Biochemist: Which surface of the target does this antibody Fv cover? The target is a META domain-containing protein from Micromonospora.

Target: MLEPPVVTDEARRALTPAVALPATLVPAGQRQPVGRWVPASGHKAAYVEFTADGEWHGSDGCNDESGRWIAAAGGTLLACARPITLAVCAESVPIGQWVTTTRRAGLDGEVLVLLDAQGDETGRLSPTN

Starting Fv: VH: QVQLQESGPGLVKPSETLSLTCTVSGFSLEYYTNHWVRQAPGKGLEWLGVINNAGNTSYNTPFTSRLTISVDTSKNQFSLKLSSVTAADTAVYYCARKFSGALDHWGQGTLVTVSS VL: EIVLTQSPDFQSVTPKEKVTITCRASQSVDDFLHWYQQKPDQSPKLLIKHATELESGIPSRFSGSGSGTDFTLTINSLEAEDAATYYCQQDLKGQITFGQGTKLEIK

A model of the two together, with the target as the first chain:
Amino acid sequence: MLEPPVVTDEARRALTPAVALPATLVPAGQRQPVGRWVPASGHKAAYVEFTADGEWHGSDGCNDESGRWIAAAGGTLLACARPITLAVCAESVPIGQWVTTTRRAGLDGEVLVLLDAQGDETGRLSPTN
Amino acid sequence: QVQLQESGPGLVKPSETLSLTCTVSGFSLEYYTNHWVRQAPGKGLEWLGVINNAGNTSYNTPFTSRLTISVDTSKNQFSLKLSSVTAADTAVYYCARKFSGALDHWGQGTLVTVSS
Amino acid sequence: EIVLTQSPDFQSVTPKEKVTITCRASQSVDDFLHWYQQKPDQSPKLLIKHATELESGIPSRFSGSGSGTDFTLTINSLEAEDAATYYCQQDLKGQITFGQGTKLEIK
Repeated sequence: MLEPPVVTDEARRALTPAVALPATLVPAGQRQPVGRWVPASGHKAAYVEFTADGEWHGSDGCNDESGRWIAAAGGTLLACARPITLAVCAESVPIGQWVTTTRRAGLDGEVLVLLDAQGDETGRLSPTN
Repeated sequence: QVQLQESGPGLVKPSETLSLTCTVSGFSLEYYTNHWVRQAPGKGLEWLGVINNAGNTSYNTPFTSRLTISVDTSKNQFSLKLSSVTAADTAVYYCARKFSGALDHWGQGTLVTVSS
Repeated sequence: EIVLTQSPDFQSVTPKEKVTITCRASQSVDDFLHWYQQKPDQSPKLLIKHATELESGIPSRFSGSGSGTDFTLTINSLEAEDAATYYCQQDLKGQITFGQGTKLEIK
């Protein structure tokens, strides 16, 4: 006998319709997130890397994080994180939180702009290379 | 080389619609957002709105009921229509593109006068 | 809406002087604040992007500083050709706003 799944607040947020990408951004292509990114206005210790196999991994400068991601039309980007043990450091950048709260991704030049379901920016990323 | 050029009538009667076109060259509209900005004589810069490559628009709040921005990527053009104009809409109108948050290239501007 | 307030509105300046212009944002814009120069009868010209990054072709006497809400454009050793109106601009959350402008004139 299977118990019915518990609907978490996180699941409810993911099912909430997201506002369309703001017109100040070009919708990120579905493969656009693939690669390594650092905060656009920040210090170089944090990063996130998305791989084409649907994995992401990164660091806030202190804690390592990883998870799964998917993309769809209109700049849709959804990511989840595997459970981690959190440590707090003075110079951390919460890049994993940016990624896991994102519903849309858009481009402005080389900058990847991440937005939540309400269209509020969660973070901005620059490509490394 | 990147260029933007505004065109359209320089004189518009009150209550009518102001219509301008920006023709671009030297870059693909696919990768940038494109903006309209105006400047009344002796005044500062006022952002009007933006269109992206997919045709999505965002307008400055005072203009949401009067402003329409459109794009025709096959002609390398984007356009502005501002309805129900008054003398307060007399300004130099600029088109510009955005890159990394900044408007890095601007047209030369075109003066539009609203007068009967 | 994020309001950008520049100071001063106007300044009469002598060549070779150091000039500072400030821009204050009504809420944090991190370093996504940009500066433009506009000479009479010309289009605005981008000087500085991301608060501190000098645009290609802009003389090194121009510099920018600040983050969050308080930003400064500095002209070290002003030249006569720098007489112009200067604007700050931000691009957060699907909106672009400009400061009201700072006009510099040569004494």

Structural biologist: Mainly the target's loop from Ala23 to Val26, its Asp108 and Gly109, and a strand bearing Arg124. Numbering is sequential along each chain. Structures and outcomes alike come from computed models of the complex, not from measurements.

Biochemist: The starting Fv is our template until something beats it. What about VH threonine 33 to tyrosine with serine 58 to phenylalanine?

Structural biologist: Thr33 rests against target Thr24 and Leu25, while Ser58 grazes Ala23. The candidate comes out far behind in the prediction, with no reliable placement. The rings may be too bulky, though neither is tested alone.

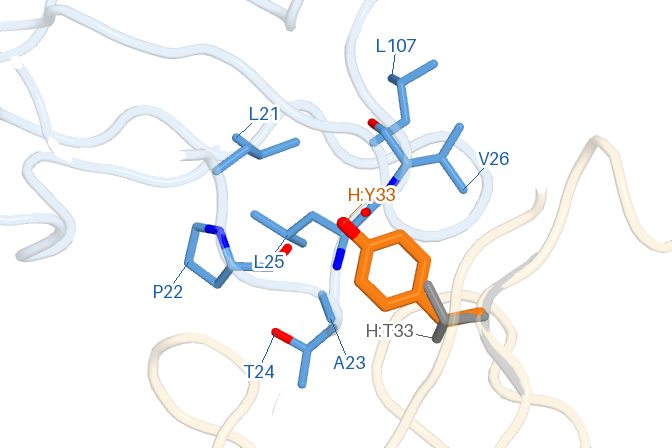
VH threonine 33 to tyrosine on the template's pose, old side chain gray, new orange, and target residues including Thr24 and Leu25 blue. These views use one predicted model apiece and draw its polar contacts as dashes; the text goes by what most predictions agree on, which may be fewer bonds.

Biochemist: And VH serine 100 to aspartate?

Structural biologist: Ser100 hydrogen-bonds through its backbone to target Asp108. The mutation is a predicted gain and enters the template. Asp100 keeps those bonds, touches target Val111 and forms a salt bridge with Arg124, which probably outweighs repulsion from Asp108. VH Tyr31 also gains contact with target Leu107 and Gly109.

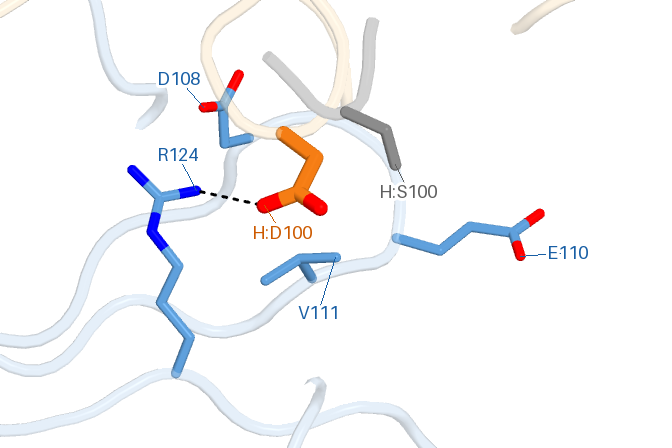
VH serine 100 to aspartate, with target Asp108, Val111 and Arg124.

Biochemist: What of VH tyrosine 32 to serine plus threonine 33 to histidine?

Structural biologist: Tyr32 lies against target Gly109; Thr33 touches Leu25 and here hydrogen-bonds to Thr24's backbone. A large predicted loss follows. The pose is uncertain, so crowding by histidine is only a guess.

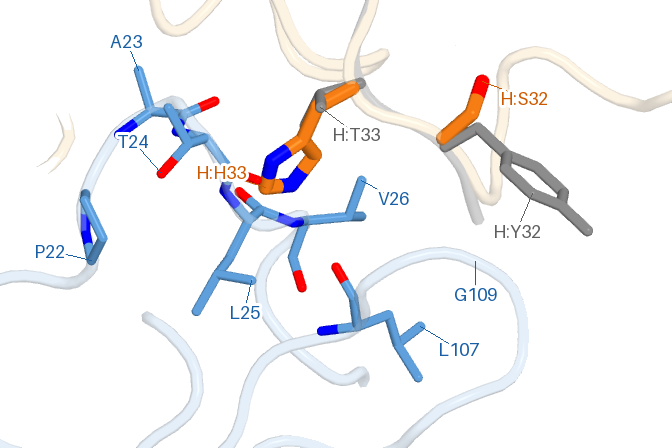
VH tyrosine 32 to serine and threonine 33 to histidine, overlaid near target Thr24 and Gly109.

Biochemist: How about VH asparagine 56 to serine and phenylalanine 99 to asparagine?

Structural biologist: Asn56 skims target Ala23, and Phe99 leans on Gly109 and Val111. This candidate comes out far ahead in the prediction and becomes the template. Ser56 settles against Ala23, while Asn99 contacts target Gly109 and Glu110, hydrogen-bonding to the latter's backbone. The closer fit, the new polar bond or both may be responsible.

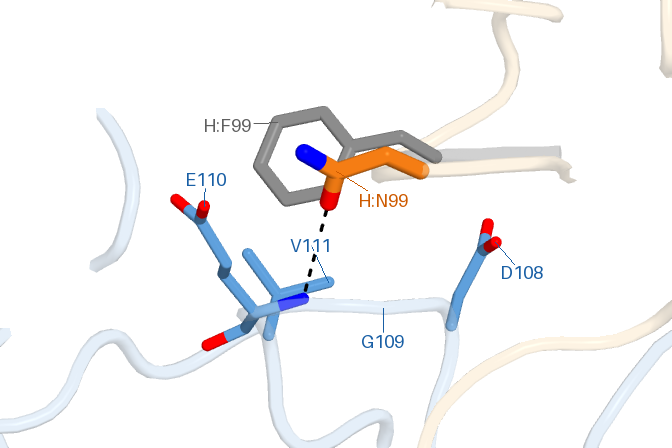
VH phenylalanine 99 to asparagine, with target Gly109, Glu110 and Val111.

Biochemist: Suppose VH takes tyrosine 32 to valine, isoleucine 51 to leucine, asparagine 52 to glycine and asparagine 99 to threonine?

Structural biologist: Tyr32 meets target Gly109, Ile51 brushes Ala23, and Asn52 and Asn99 bond to the backbones of Leu25 and Glu110, respectively. The set falls behind in the prediction. Both hydrogen bonds vanish and the new residues make glancing contact at most, which plausibly outweighs contacts gained nearby.

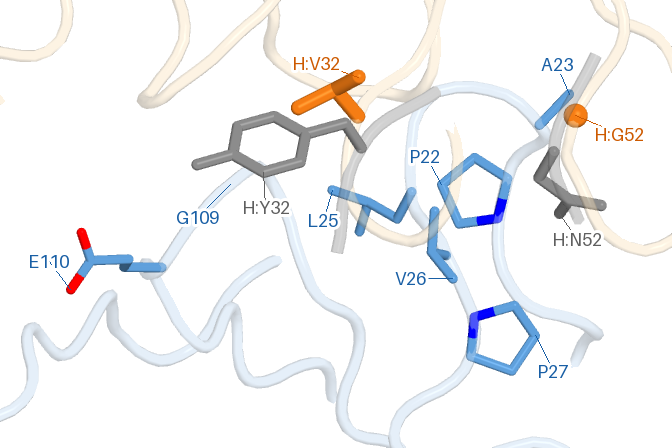
VH asparagine 52 to glycine and tyrosine 32 to valine, with target Leu25 and Gly109.

Biochemist: And VH tyrosine 32 to arginine alone?

Structural biologist: Replacing the ring that lies on target Gly109 brings a large predicted loss. Arginine still reaches Gly109, but VH Tyr31 and Asn99 lose their packing there, as does VH Asn52 on target Val26. The ring may help organize its neighbors.

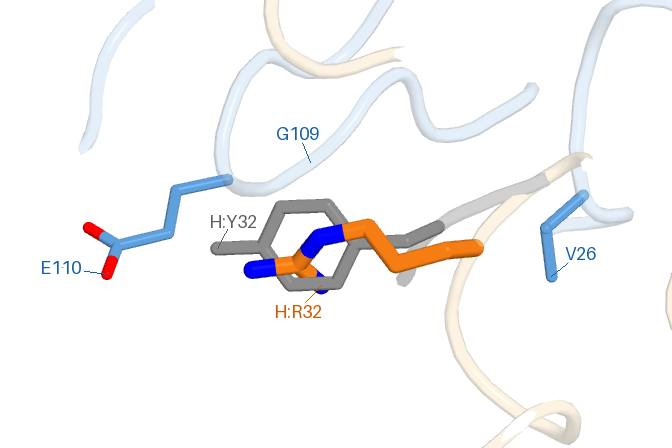
VH tyrosine 32 to arginine, with target Val26, Gly109 and Glu110.

Biochemist: What about VH asparagine 53 to leucine, glycine 101 to threonine and leucine 103 to phenylalanine, with VL aspartate 91 to glutamate?

Structural biologist: Asn53 grazes target Val26 and Pro27, Gly101's backbone bonds to Asp108, and Leu103 makes no lasting contact. VL Asp91 sits near the similarly charged Asp108. The candidate comes out ahead in the prediction, so all four mutations join the template. The longer Glu91 remains near Asp108 but hydrogen-bonds to target Thr24, while the mutated VH positions change their contacts little. That bond may help, as may new packing of VH Asn52 and Ala54 on target Ala23 and Pro27, but no mutation is isolated.

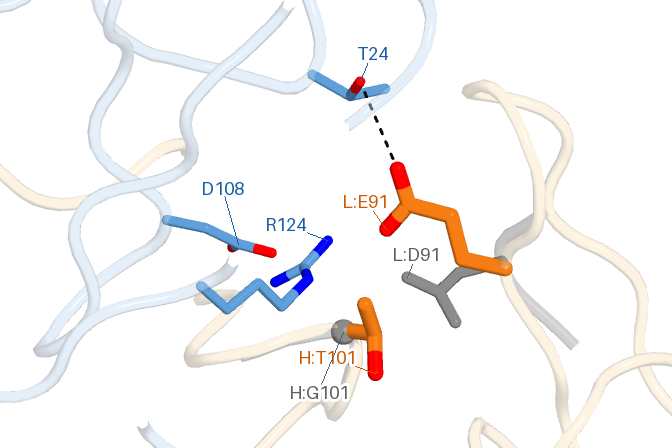
VL aspartate 91 to glutamate and VH glycine 101 to threonine, with target Thr24, Asp108 and Arg124.

Biochemist: Next, VH tyrosine 31 to proline with tyrosine 32 to phenylalanine?

Structural biologist: Tyr31 touches target Leu107 and shares a backbone hydrogen bond with Gly109, where Tyr32 rests. The predicted loss is large, leaving no dependable pose. Proline lacks an amide hydrogen and restricts the backbone, so it could disrupt that pairing, though phenylalanine may contribute.

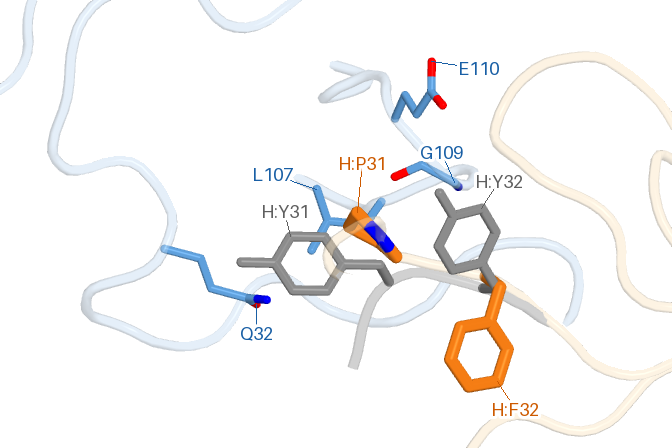
VH tyrosine 31 to proline and tyrosine 32 to phenylalanine, overlaid near target Leu107 and Gly109.

Biochemist: How does VH glutamate 30 to valine fare?

Structural biologist: Glu30's backbone hydrogen-bonds to target Gln32. Valine lands far behind in the prediction, and the Fv cannot be placed reliably. A backbone contact alone doesn't explain that.

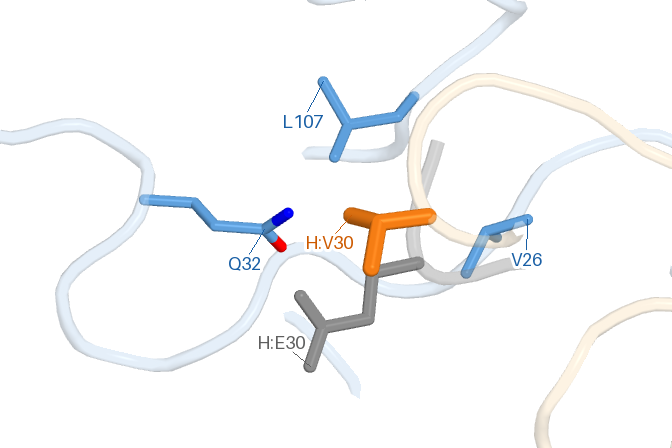
VH glutamate 30 to valine, overlaid near target Gln32.

Biochemist: And VH histidine 35 to tyrosine with aspartate 100 to tyrosine?

Structural biologist: His35 brushes target Thr24, and Asp100 pairs with Arg124. This is a predicted loss. Tyr35 still only brushes Thr24; Tyr100 keeps the backbone bonds and lies against target Ala40, Val111 and Arg124. That packing may not repay the missing salt bridge.

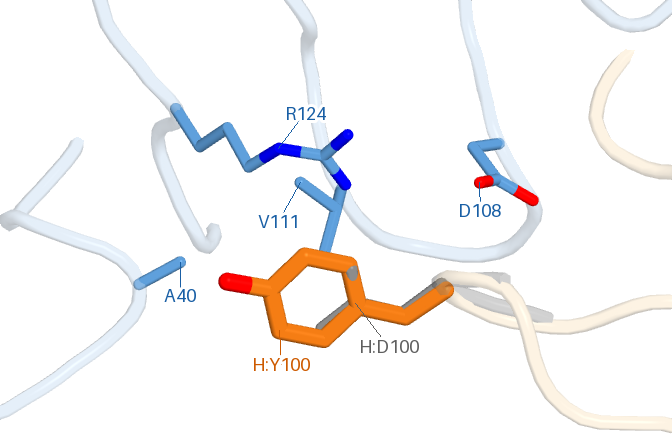
VH aspartate 100 to tyrosine, with target Ala40, Val111 and Arg124.

Biochemist: What does VH threonine 33 to histidine do by itself?

Structural biologist: Thr33 nestles against target Thr24 and Leu25. The candidate comes out far behind in the prediction, without a trustworthy pose. The space probably cannot take a ring, consistent with the earlier tyrosine there.

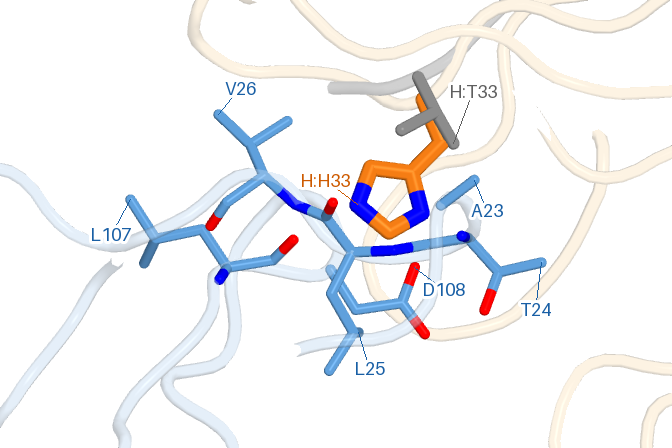
VH threonine 33 to histidine, overlaid near target Thr24 and Leu25.

Biochemist: And VH aspartate 100 to lysine?

Structural biologist: Asp100 adjoins target Asp108, Val111 and Arg124. Reversing its charge gives a large predicted loss and no settled pose. Lysine might seem to suit Asp108, but pairing with Arg124 appears to matter more.

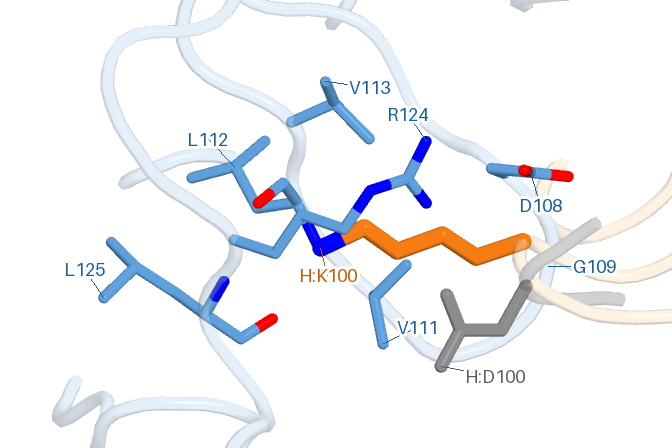
VH aspartate 100 to lysine, overlaid near target Asp108 and Arg124.

Biochemist: What about VH asparagine 52 to leucine with serine 58 to phenylalanine?

Structural biologist: Asn52 bonds to target Leu25's backbone and touches Ala23, which Ser58 just reaches. The pair falls far behind in the prediction, its placement unclear. Leucine's side chain cannot make that bond, but Phe58 also appears in an earlier large loss, so either could be responsible.

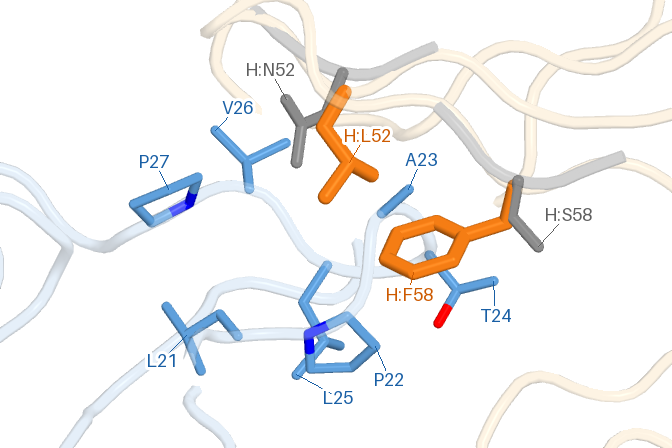
VH asparagine 52 to leucine and serine 58 to phenylalanine, overlaid near target Ala23 and Leu25.

Biochemist: And VH tyrosine 32 to methionine with threonine 33 to histidine?

Structural biologist: Tyr32 covers target Gly109, and Thr33 meets Thr24 and Leu25. Again the predicted loss is large, with no convincing pose. Histidine does that alone, so this says little about methionine.

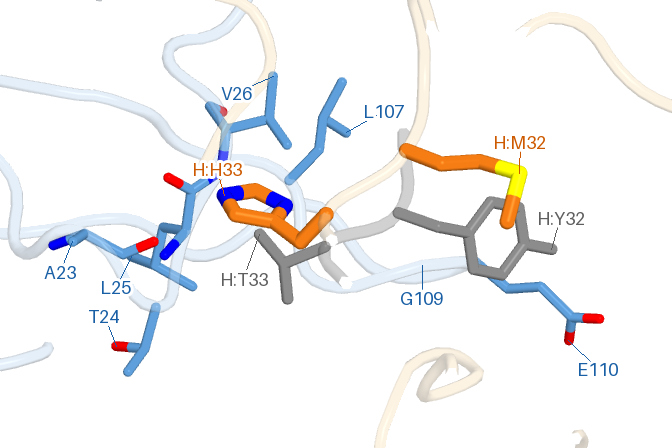
VH tyrosine 32 to methionine and threonine 33 to histidine, overlaid near target Thr24 and Gly109.

Biochemist: What happens with VH threonine 57 to valine?

Structural biologist: Thr57 only skims target Ala23. The candidate comes out about level in the prediction, and the template stays. Valine is similar in shape and equally peripheral, which probably explains it.

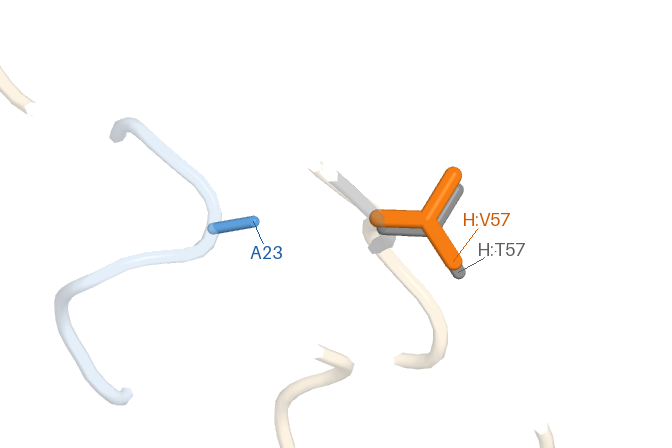
VH threonine 57 to valine, with target Ala23.

Biochemist: Which design is best overall?

Structural biologist: The template carrying VH Leu53, Ser56, Asn99, Asp100, Thr101 and Phe103, plus VL Glu91. It comes out far ahead of the start in the prediction, with a confidently modelled interface.

Its sequence: VH: QVQLQESGPGLVKPSETLSLTCTVSGFSLEYYTNHWVRQAPGKGLEWLGVINLAGSTSYNTPFTSRLTISVDTSKNQFSLKLSSVTAADTAVYYCARKNDTAFDHWGQGTLVTVSS VL: EIVLTQSPDFQSVTPKEKVTITCRASQSVDDFLHWYQQKPDQSPKLLIKHATELESGIPSRFSGSGSGTDFTLTINSLEAEDAATYYCQQELKGQITFGQGTKLEIK

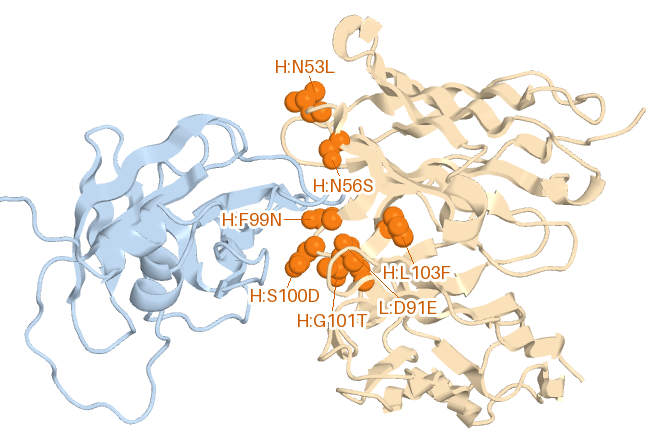
The final complex, target pale blue and binder pale orange, with mutated side chains as orange spheres.

Biochemist: So what does this target want from a binder?

Structural biologist: The predictions favor hydrogen bonds to its loop backbones: VH Asn52 to Leu25, VH Asn99 to Glu110, VH Tyr31's backbone to Gly109, and VH Lys98 to Thr24. For charge pairing, they favor aspartate at VH 100 facing target Arg124, while Lys98 bridges to target Asp108. They also favor tyrosine at VH 32 and compact threonine at VH 33. A small residue at VH 56 and glutamate at VL 91 look useful, though, like Asn99, they are supported only in combinations. The predictions argue against rings at VH 33, lysine at 100, arginine at 32 and valine at 30, and less certainly against proline at VH 31, phenylalanine at 58 or giving up Asn52.